# Fitting a nanobody to a Selenomonas phage protein

The surface this nanobody covers on its target, a phage protein from Selenomonas, spans strands, helices and loops. Lysines line one part of it, glutamates another, and hydrophobic side chains make up much of the rest.

Target sequence: MKKIIGGKKYDTETAKELGHKDNINGRDIIACNDMNYQESTLYLKKTGEFFLHRNGGANTPYYDEAIEPITEDEAKRWAENAMTVEEYEAIWGEVEE

Starting nanobody: QVQLVESGGGLVQAGDSLRLSCAASGRSPVILTMGWFRQAPGKERERVASIEIVDDDTDYADSVKGRFTISRDNAKRTLYLQMNTLKPEDTAVYYCAARNTLGVEYWGQGTQVTVSS

Structure prediction before any mutation:
Amino acid sequence: MKKIIGGKKYDTETAKELGHKDNINGRDIIACNDMNYQESTLYLKKTGEFFLHRNGGANTPYYDEAIEPITEDEAKRWAENAMTVEEYEAIWGEVEE
Amino acid sequence: QVQLVESGGGLVQAGDSLRLSCAASGRSPVILTMGWFRQAPGKERERVASIEIVDDDTDYADSVKGRFTISRDNAKRTLYLQMNTLKPEDTAVYYCAARNTLGVEYWGQGTQVTVSS
Repeated sequence: MKKIIGGKKYDTETAKELGHKDNINGRDIIACNDMNYQESTLYLKKTGEFFLHRNGGANTPYYDEAIEPITEDEAKRWAENAMTVEEYEAIWGEVEE
Repeated sequence: QVQLVESGGGLVQAGDSLRLSCAASGRSPVILTMGWFRQAPGKERERVASIEIVDDDTDYADSVKGRFTISRDNAKRTLYLQMNTLKPEDTAVYYCAARNTLGVEYWGQGTQVTVSS
């Protein structure tokens, strides 16, 4: 997916995917109702800017497939819910106990 | 605060190979670029090789093209430099460097590479 937002290009094909989450939870996607399916993917641009790509079914806030530019702090907050500790630390370094 | 620690330097003969490693530790904004620099006595520091983290695009100084290969391991936050067909003119202190999303640069303390003829 490719969009212009605030005069900047966002392209899921040239950006690096850092993480992905959805509500499948190991189920077959067909068994997960298509109207309730939702996913989001975190990307990093070559410029150092972050964005989310979101997509989902009609019953979700992700129904209109969207690209959302976000800050690095917002990316970290998203990652806390979407990544393992190891994945997170590989990007931003060791976190405090 | 990021710390970069180089290893793998030493004394070798012309024609030998060495592999340098650089381990990143500590917290930072995401790293966008990593590279190797070197400084011989009496000379200015020069870029040897660099890699862009997003697309793995690499760049090399002309003097090392075809002999050196930069690579990285994302899971371990580690950068490598494979140095083949070493020459006496490759003798220098080699530094690992990184640049984050805020443009902050981090440098290691360096590792000595000495190539005897």

All structures and binding outcomes here come from computational prediction, and none is measured. Numbering runs sequentially along each chain and follows no antibody scheme.

At the start, the binder's CDR1 loop meets the target's E72, hydrophobic patch and acidic tail. CDR2 lies against target K16 and L44 to K46, CDR3 reaches G48 and E72, and the binder's framework residue R77 rests on target A90. Each round mutates the best design so far, called the reference, and mutations carry forward only when they improve on it.

## CDR1 and CDR2 across the site

Round 1: What happens with G26R in CDR1 and D55E in CDR2?

Prediction: The pair comes out far behind. In the reference, binder G26 only grazes target W92, G93 and E94, while D55 forms a salt bridge with target K46. The variant has no reliable placement on the target. Glutamate keeps the charge but adds length, and arginine removes glycine's backbone freedom, so either could be responsible.

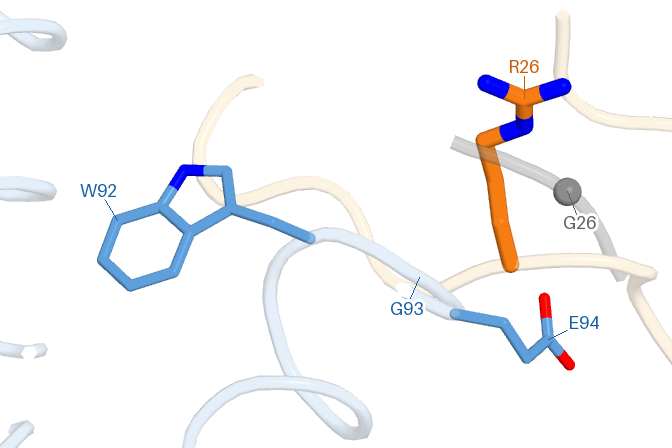
G26R laid onto the earlier pose near target W92, G93 and E94, with the old side chain gray, the new one orange and target residues blue. Here and below, any dashes link polar atoms that lie close in one sampled model; some don't hold up in repeat predictions, and the text doesn't count them.

Round 2: How does P29E in CDR1 fare?

Prediction: P29E is expected to weaken binding greatly. The proline makes only glancing contact with target E72 and W92, yet the variant cannot be docked with confidence. Proline may hold the loop in shape, and a glutamate might also be repelled by E72.

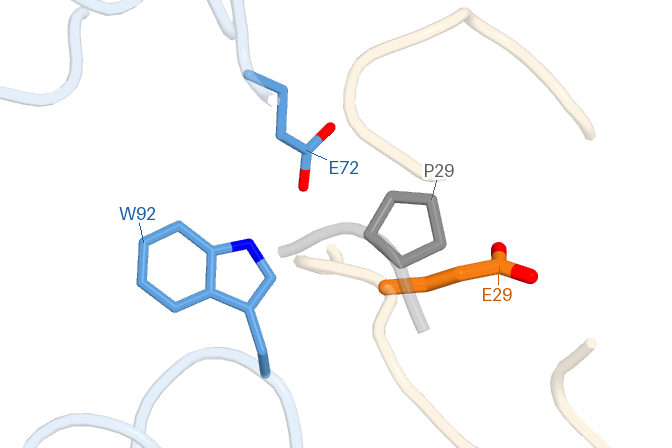
P29E beside target E72 and W92.

Round 3: What does L32N do in the same loop?

Prediction: L32N is computed to be strongly unfavorable. Leucine rests against target G48, whereas asparagine leaves the binding arrangement uncertain. A shorter, polar side chain is probably a poor substitute for that nonpolar contact.

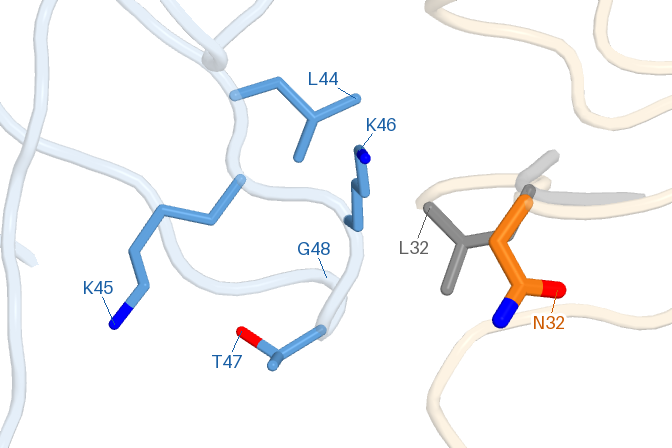
L32N superimposed on the earlier pose, alongside target L44 through G48.

Round 4: What about I53K in CDR2?

Prediction: I53K makes a much poorer predicted binder. Isoleucine just brushes target K16, and with lysine no dependable complex emerges. Placing one positive charge beside another is a plausible cause.

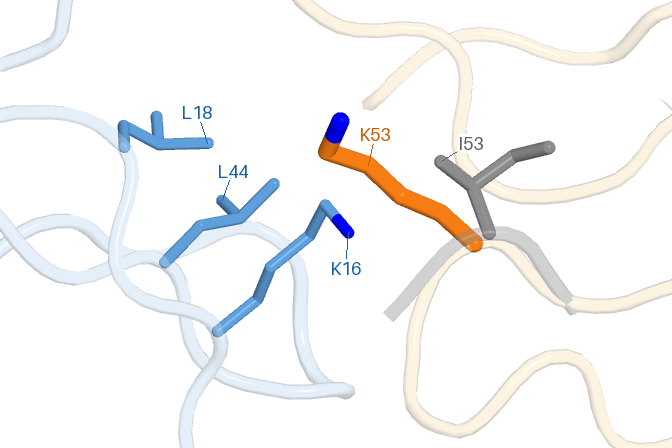
I53K laid onto the earlier pose near target K16, L18 and L44.

Round 5: How do R27K and V30A work together in CDR1?

Prediction: The pair comes out ahead, and both mutations enter the reference. Binder K27 keeps the salt bridge to target E96, but gives up arginine's packing against V95 and E96 and its hydrogen bond to the E94 backbone. Binder A30 loses valine's packing against target L44, F50 and I91, while its backbone still hydrogen-bonds to E72.

The polar links to E96 and E72 thus survive with smaller side chains. The contacts do not explain the gain, and neither mutation can be credited alone.

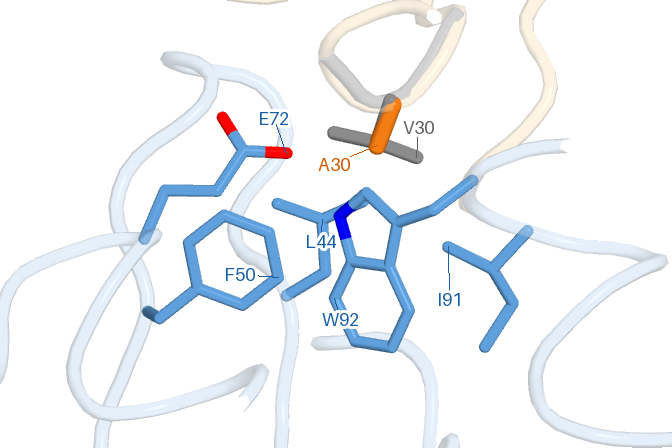
V30A among target L44, F50, E72, I91 and W92.

## CDR2 and CDR3 around target K46 and E72

Round 6: What is the effect of D55Q in CDR2?

Prediction: D55Q is computed to be highly unfavorable. Aspartate lies against target K46 and pairs with its positive charge, while the glutamine variant has no trustworthy pose. A neutral amide cannot form a salt bridge, which suggests that charge matters here, though the added length may matter too.

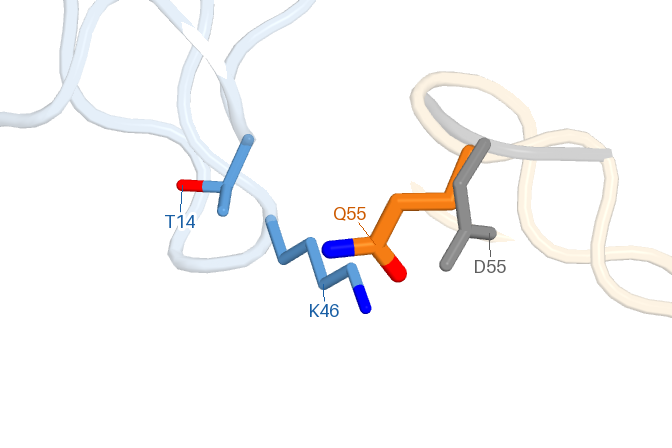
D55Q overlaid on the earlier pose beside target T14 and K46.

Round 7: How does T101S in CDR3 compare with the reference?

Prediction: T101S comes out behind. Like threonine, serine sits against target G48 and hydrogen-bonds to E72, so the contacts offer no clear explanation. Threonine's extra methyl group may help orient the hydroxyl.

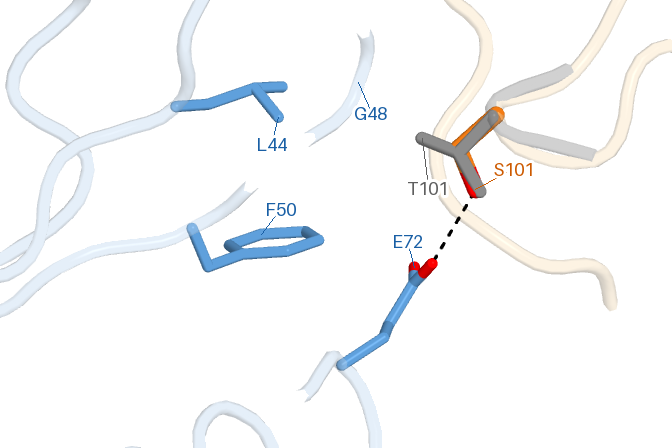
T101S with target L44, G48, F50 and E72.

Round 8: What if V54I in CDR2 accompanies T101G?

Prediction: Together they are expected to weaken binding severely. Binder V54 nestles among target A15, K16, L44, K45 and K46, and T101 contacts G48 and E72. The variant's position is unresolved. Isoleucine could crowd a snug site, and glycine has no side chain to bond with E72, but this round cannot separate the two effects.

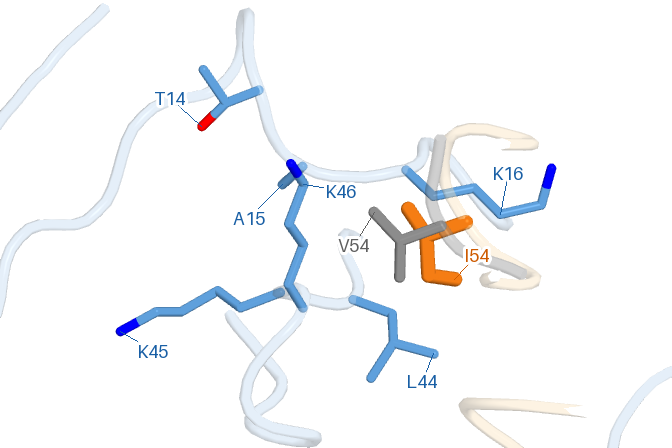
V54I laid onto the earlier pose among target T14 to K16 and L44 to K46.

Round 9: And V54I with T101S?

Prediction: This combination falls far behind, with no credible pose to show whether the contacts of V54 and T101 persist. T101S alone keeps its contacts and costs less, so V54I appears to add to the loss in this setting, perhaps through its extra bulk.

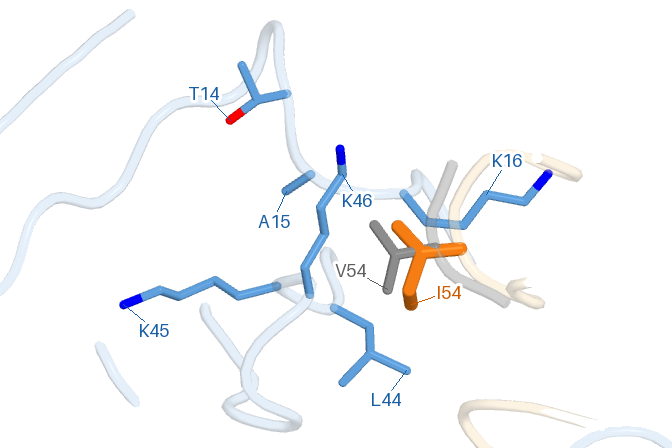
V54I near target A15, K16, L44, K45 and K46.

Round 10: What does T101I do on its own?

Prediction: T101I gives a far poorer predicted binder. Threonine's contacts with target G48 and E72 give way to an uncertain complex. Isoleucine branches as threonine does but is larger and lacks the hydroxyl, so the likely problem is a greasy group where the target's carboxylate had a hydrogen bond donor.

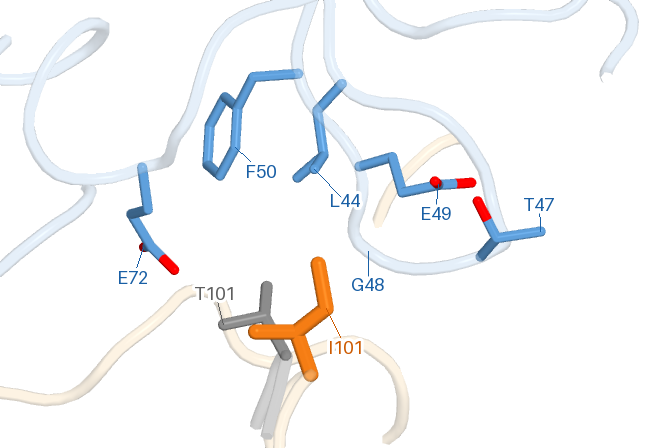
T101I superimposed on the earlier pose near target G48, F50 and E72.

## CDR1 beside target W92

Round 11: What follows from S28L and P29N?

Prediction: The two are computed to be very unfavorable. Binder S28 shares a backbone-to-backbone hydrogen bond with target W92, and P29 lightly touches E72 and W92. The mutant finds no convincing fit. Leucine could in principle make the same backbone bond, so a change in loop shape is a reasonable guess, particularly as P29E also removes the proline and fares badly.

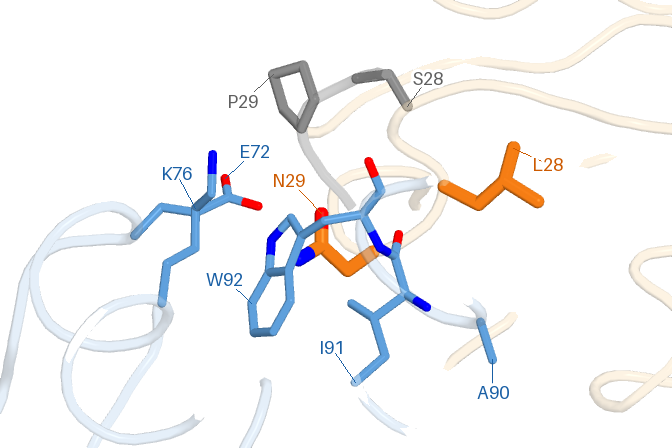
S28L and P29N laid onto the earlier pose near target E72, K76 and A90 to W92.

Round 12: Where does G26P land?

Prediction: G26P lands far behind the reference. Glycine skims target W92 and G93, whereas proline packs against G93 and E94. That closer contact does not account for the loss. Proline's ring may deny the start of CDR1 a backbone shape that glycine allows.

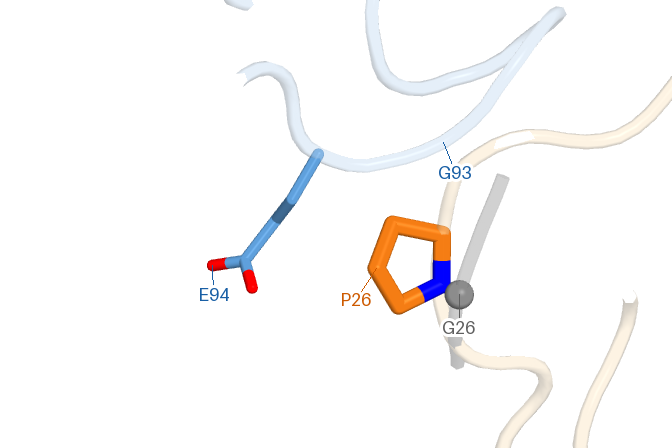
G26P next to target G93 and E94.

## The strands around target K16 and L44

Round 13: How do L32M in CDR1 and I53Y in CDR2 fare?

Prediction: The pair is predicted to strengthen binding and becomes part of the reference. Binder M32 retains leucine's contacts with target L44 and G48 and adds K46. Where I53 hardly reaches target K16, Y53 lies against K16, L18 and L44. Elsewhere, binder framework residue R72 no longer sits near the like charge of target K16.

Flexible methionine and a broad aromatic ring plausibly cover the leucines and the nonpolar stems of the lysines more fully. How the benefit divides between them is unknown.

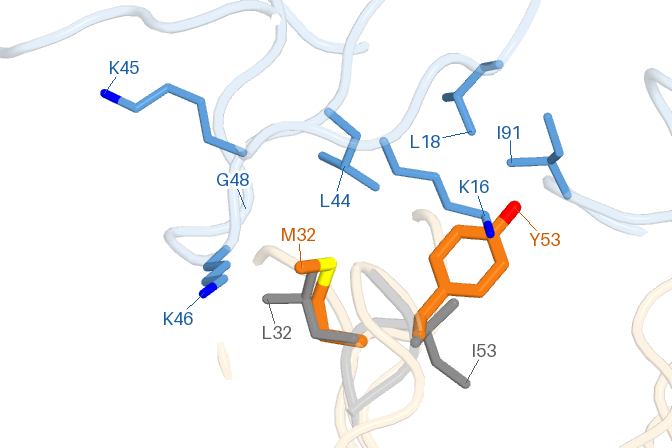
L32M and I53Y with target K16, L18, L44, K46 and G48.

Round 14: What happens to CDR2 with Y53R and D55E?

Prediction: The result is a much poorer predicted binder. The reference has Y53 on target K16, L18 and L44 and D55 paired with K46, but the variant cannot be placed reliably. Arginine may repel K16, echoing I53K. D55E appears in another large loss in round 1, though never in isolation.

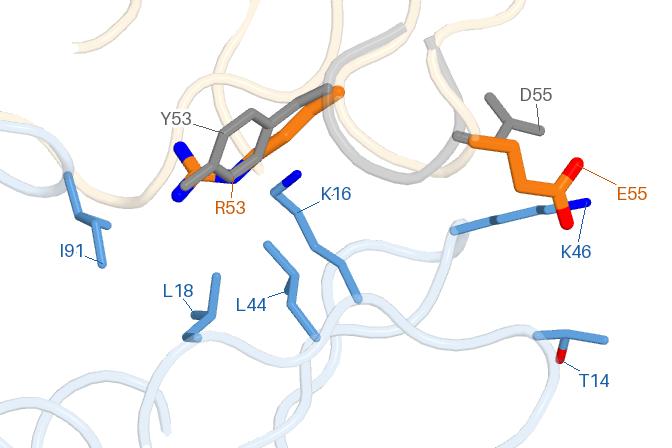
Y53R and D55E overlaid on the earlier pose near target K16, L18, L44 and K46.

## CDR3 and its neighboring loops

Round 15: What does L102G do in CDR3?

Prediction: L102G is computed to be favorable and joins the reference. Neither leucine nor glycine makes lasting contact with the target, so the interface contacts leave this unexplained. Glycine might let the loop settle more easily around neighboring binder residue T101.

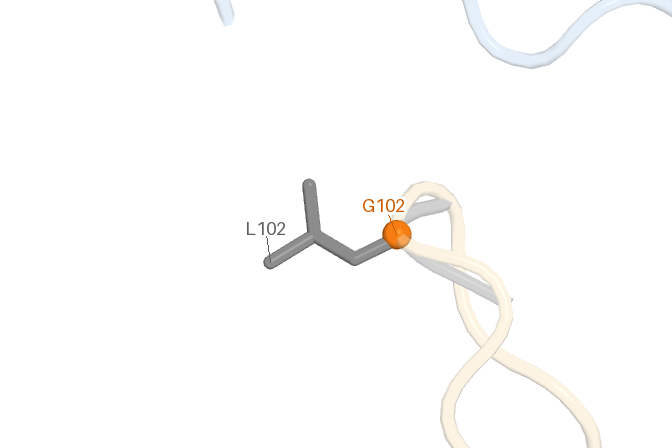
L102G, with no target residue close enough to be drawn.

Round 16: How about S28K with A30N in CDR1?

Prediction: These mutations are expected to weaken binding sharply. Binder S28 and A30 use their backbones to hydrogen-bond to target W92 and E72, respectively, and the variant lacks a well-defined binding mode. Larger side chains may disturb that close approach, although either mutation could dominate.

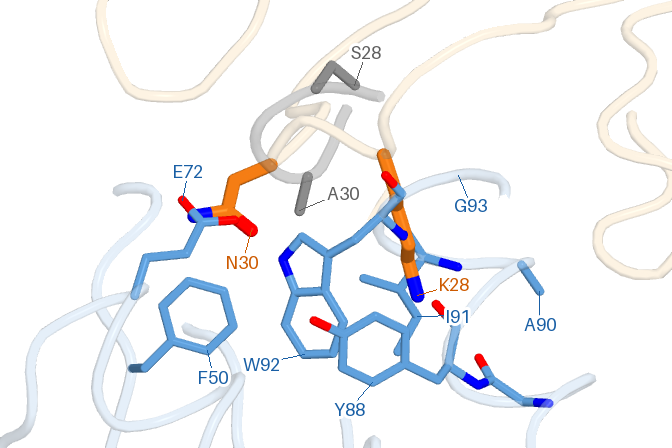
S28K and A30N laid onto the earlier pose near target F50, E72, I91 and W92.

Round 17: What comes of pairing V54I with T101N?

Prediction: The pair comes out behind. Binder I54 keeps valine's other contacts but loses target A15, and binder D55 stops packing against K46. N101 retains the hydrogen bond to target E72 and the packing on G48, and gains a hydrogen bond to the G48 backbone, but lacks threonine's packing against E72.

Isoleucine can therefore be accommodated, apparently with a less snug CDR2. Asparagine's own effect is not isolated.

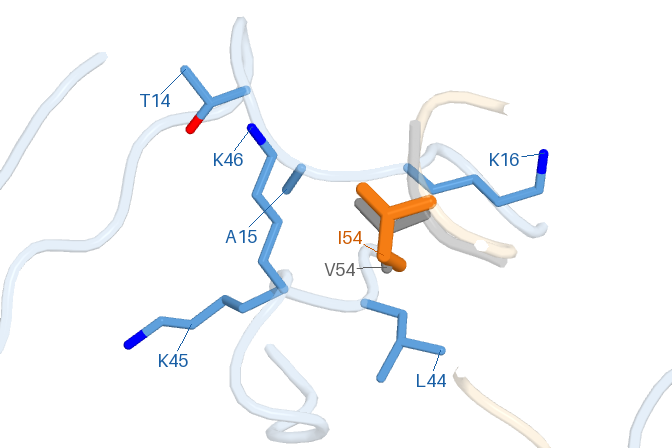
V54I beside target T14, A15, K16 and L44 to K46.

Round 18: What if K27R and Y53I restore two starting residues?

Prediction: The double reversion is computed to be strongly unfavorable. Binder K27 forms a salt bridge with target E96 and Y53 covers K16, L18 and L44, yet neither replacement holds a steady contact. The binder shifts on the target, and its V54 loses target A15. The result agrees with rounds 5 and 13 without showing which position matters more.

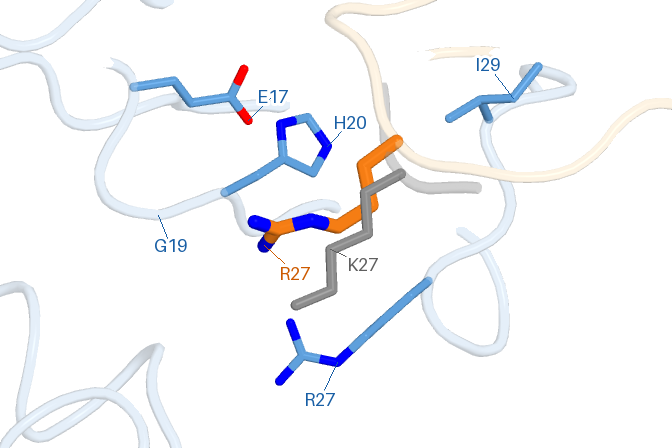
Binder mutation K27R, with the old binder laid onto the new pose, near the target's E17, G19, H20, R27 and I29.

## The whole interface

The best design is the reference from round 15, carrying R27K, V30A, L32M, I53Y and L102G. It is a far better predicted binder than the start, and its interface is modelled with confidence.

Final nanobody: QVQLVESGGGLVQAGDSLRLSCAASGKSPAIMTMGWFRQAPGKERERVASIEYVDDDTDYADSVKGRFTISRDNAKRTLYLQMNTLKPEDTAVYYCAARNTGGVEYWGQGTQVTVSS

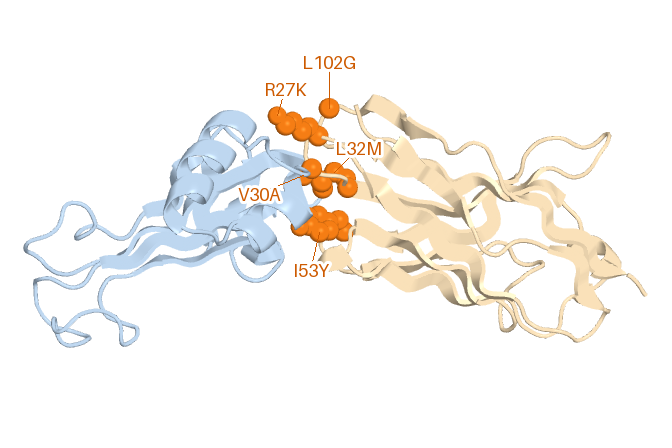
The final complex, with the target pale blue, the binder pale orange and side chains that differ from the start as orange spheres.

In CDR1, the predictions favor a lysine at binder position 27 facing target E96, and small residues at 28 and 30 whose backbones bond to target W92 and E72. Over the target's K16, L18 and L44 to K46, they favor broad nonpolar packing from a flexible M32, an aromatic Y53 and a compact V54. The short, acidic D55 pairs with target K46, the hydroxyl of T101 suits target E72, and framework R77 rests on target A90.

The predictions also favor keeping binder G26, P29 and G102, probably for loop shape, since they touch the target little or not at all. They argue against a positive charge at 53, a short polar residue at 32, a neutral amide at 55 and a purely hydrophobic side chain at 101. Extra bulk at 28, 30, 54 or 55 also looks risky, though that evidence comes mostly from paired mutations.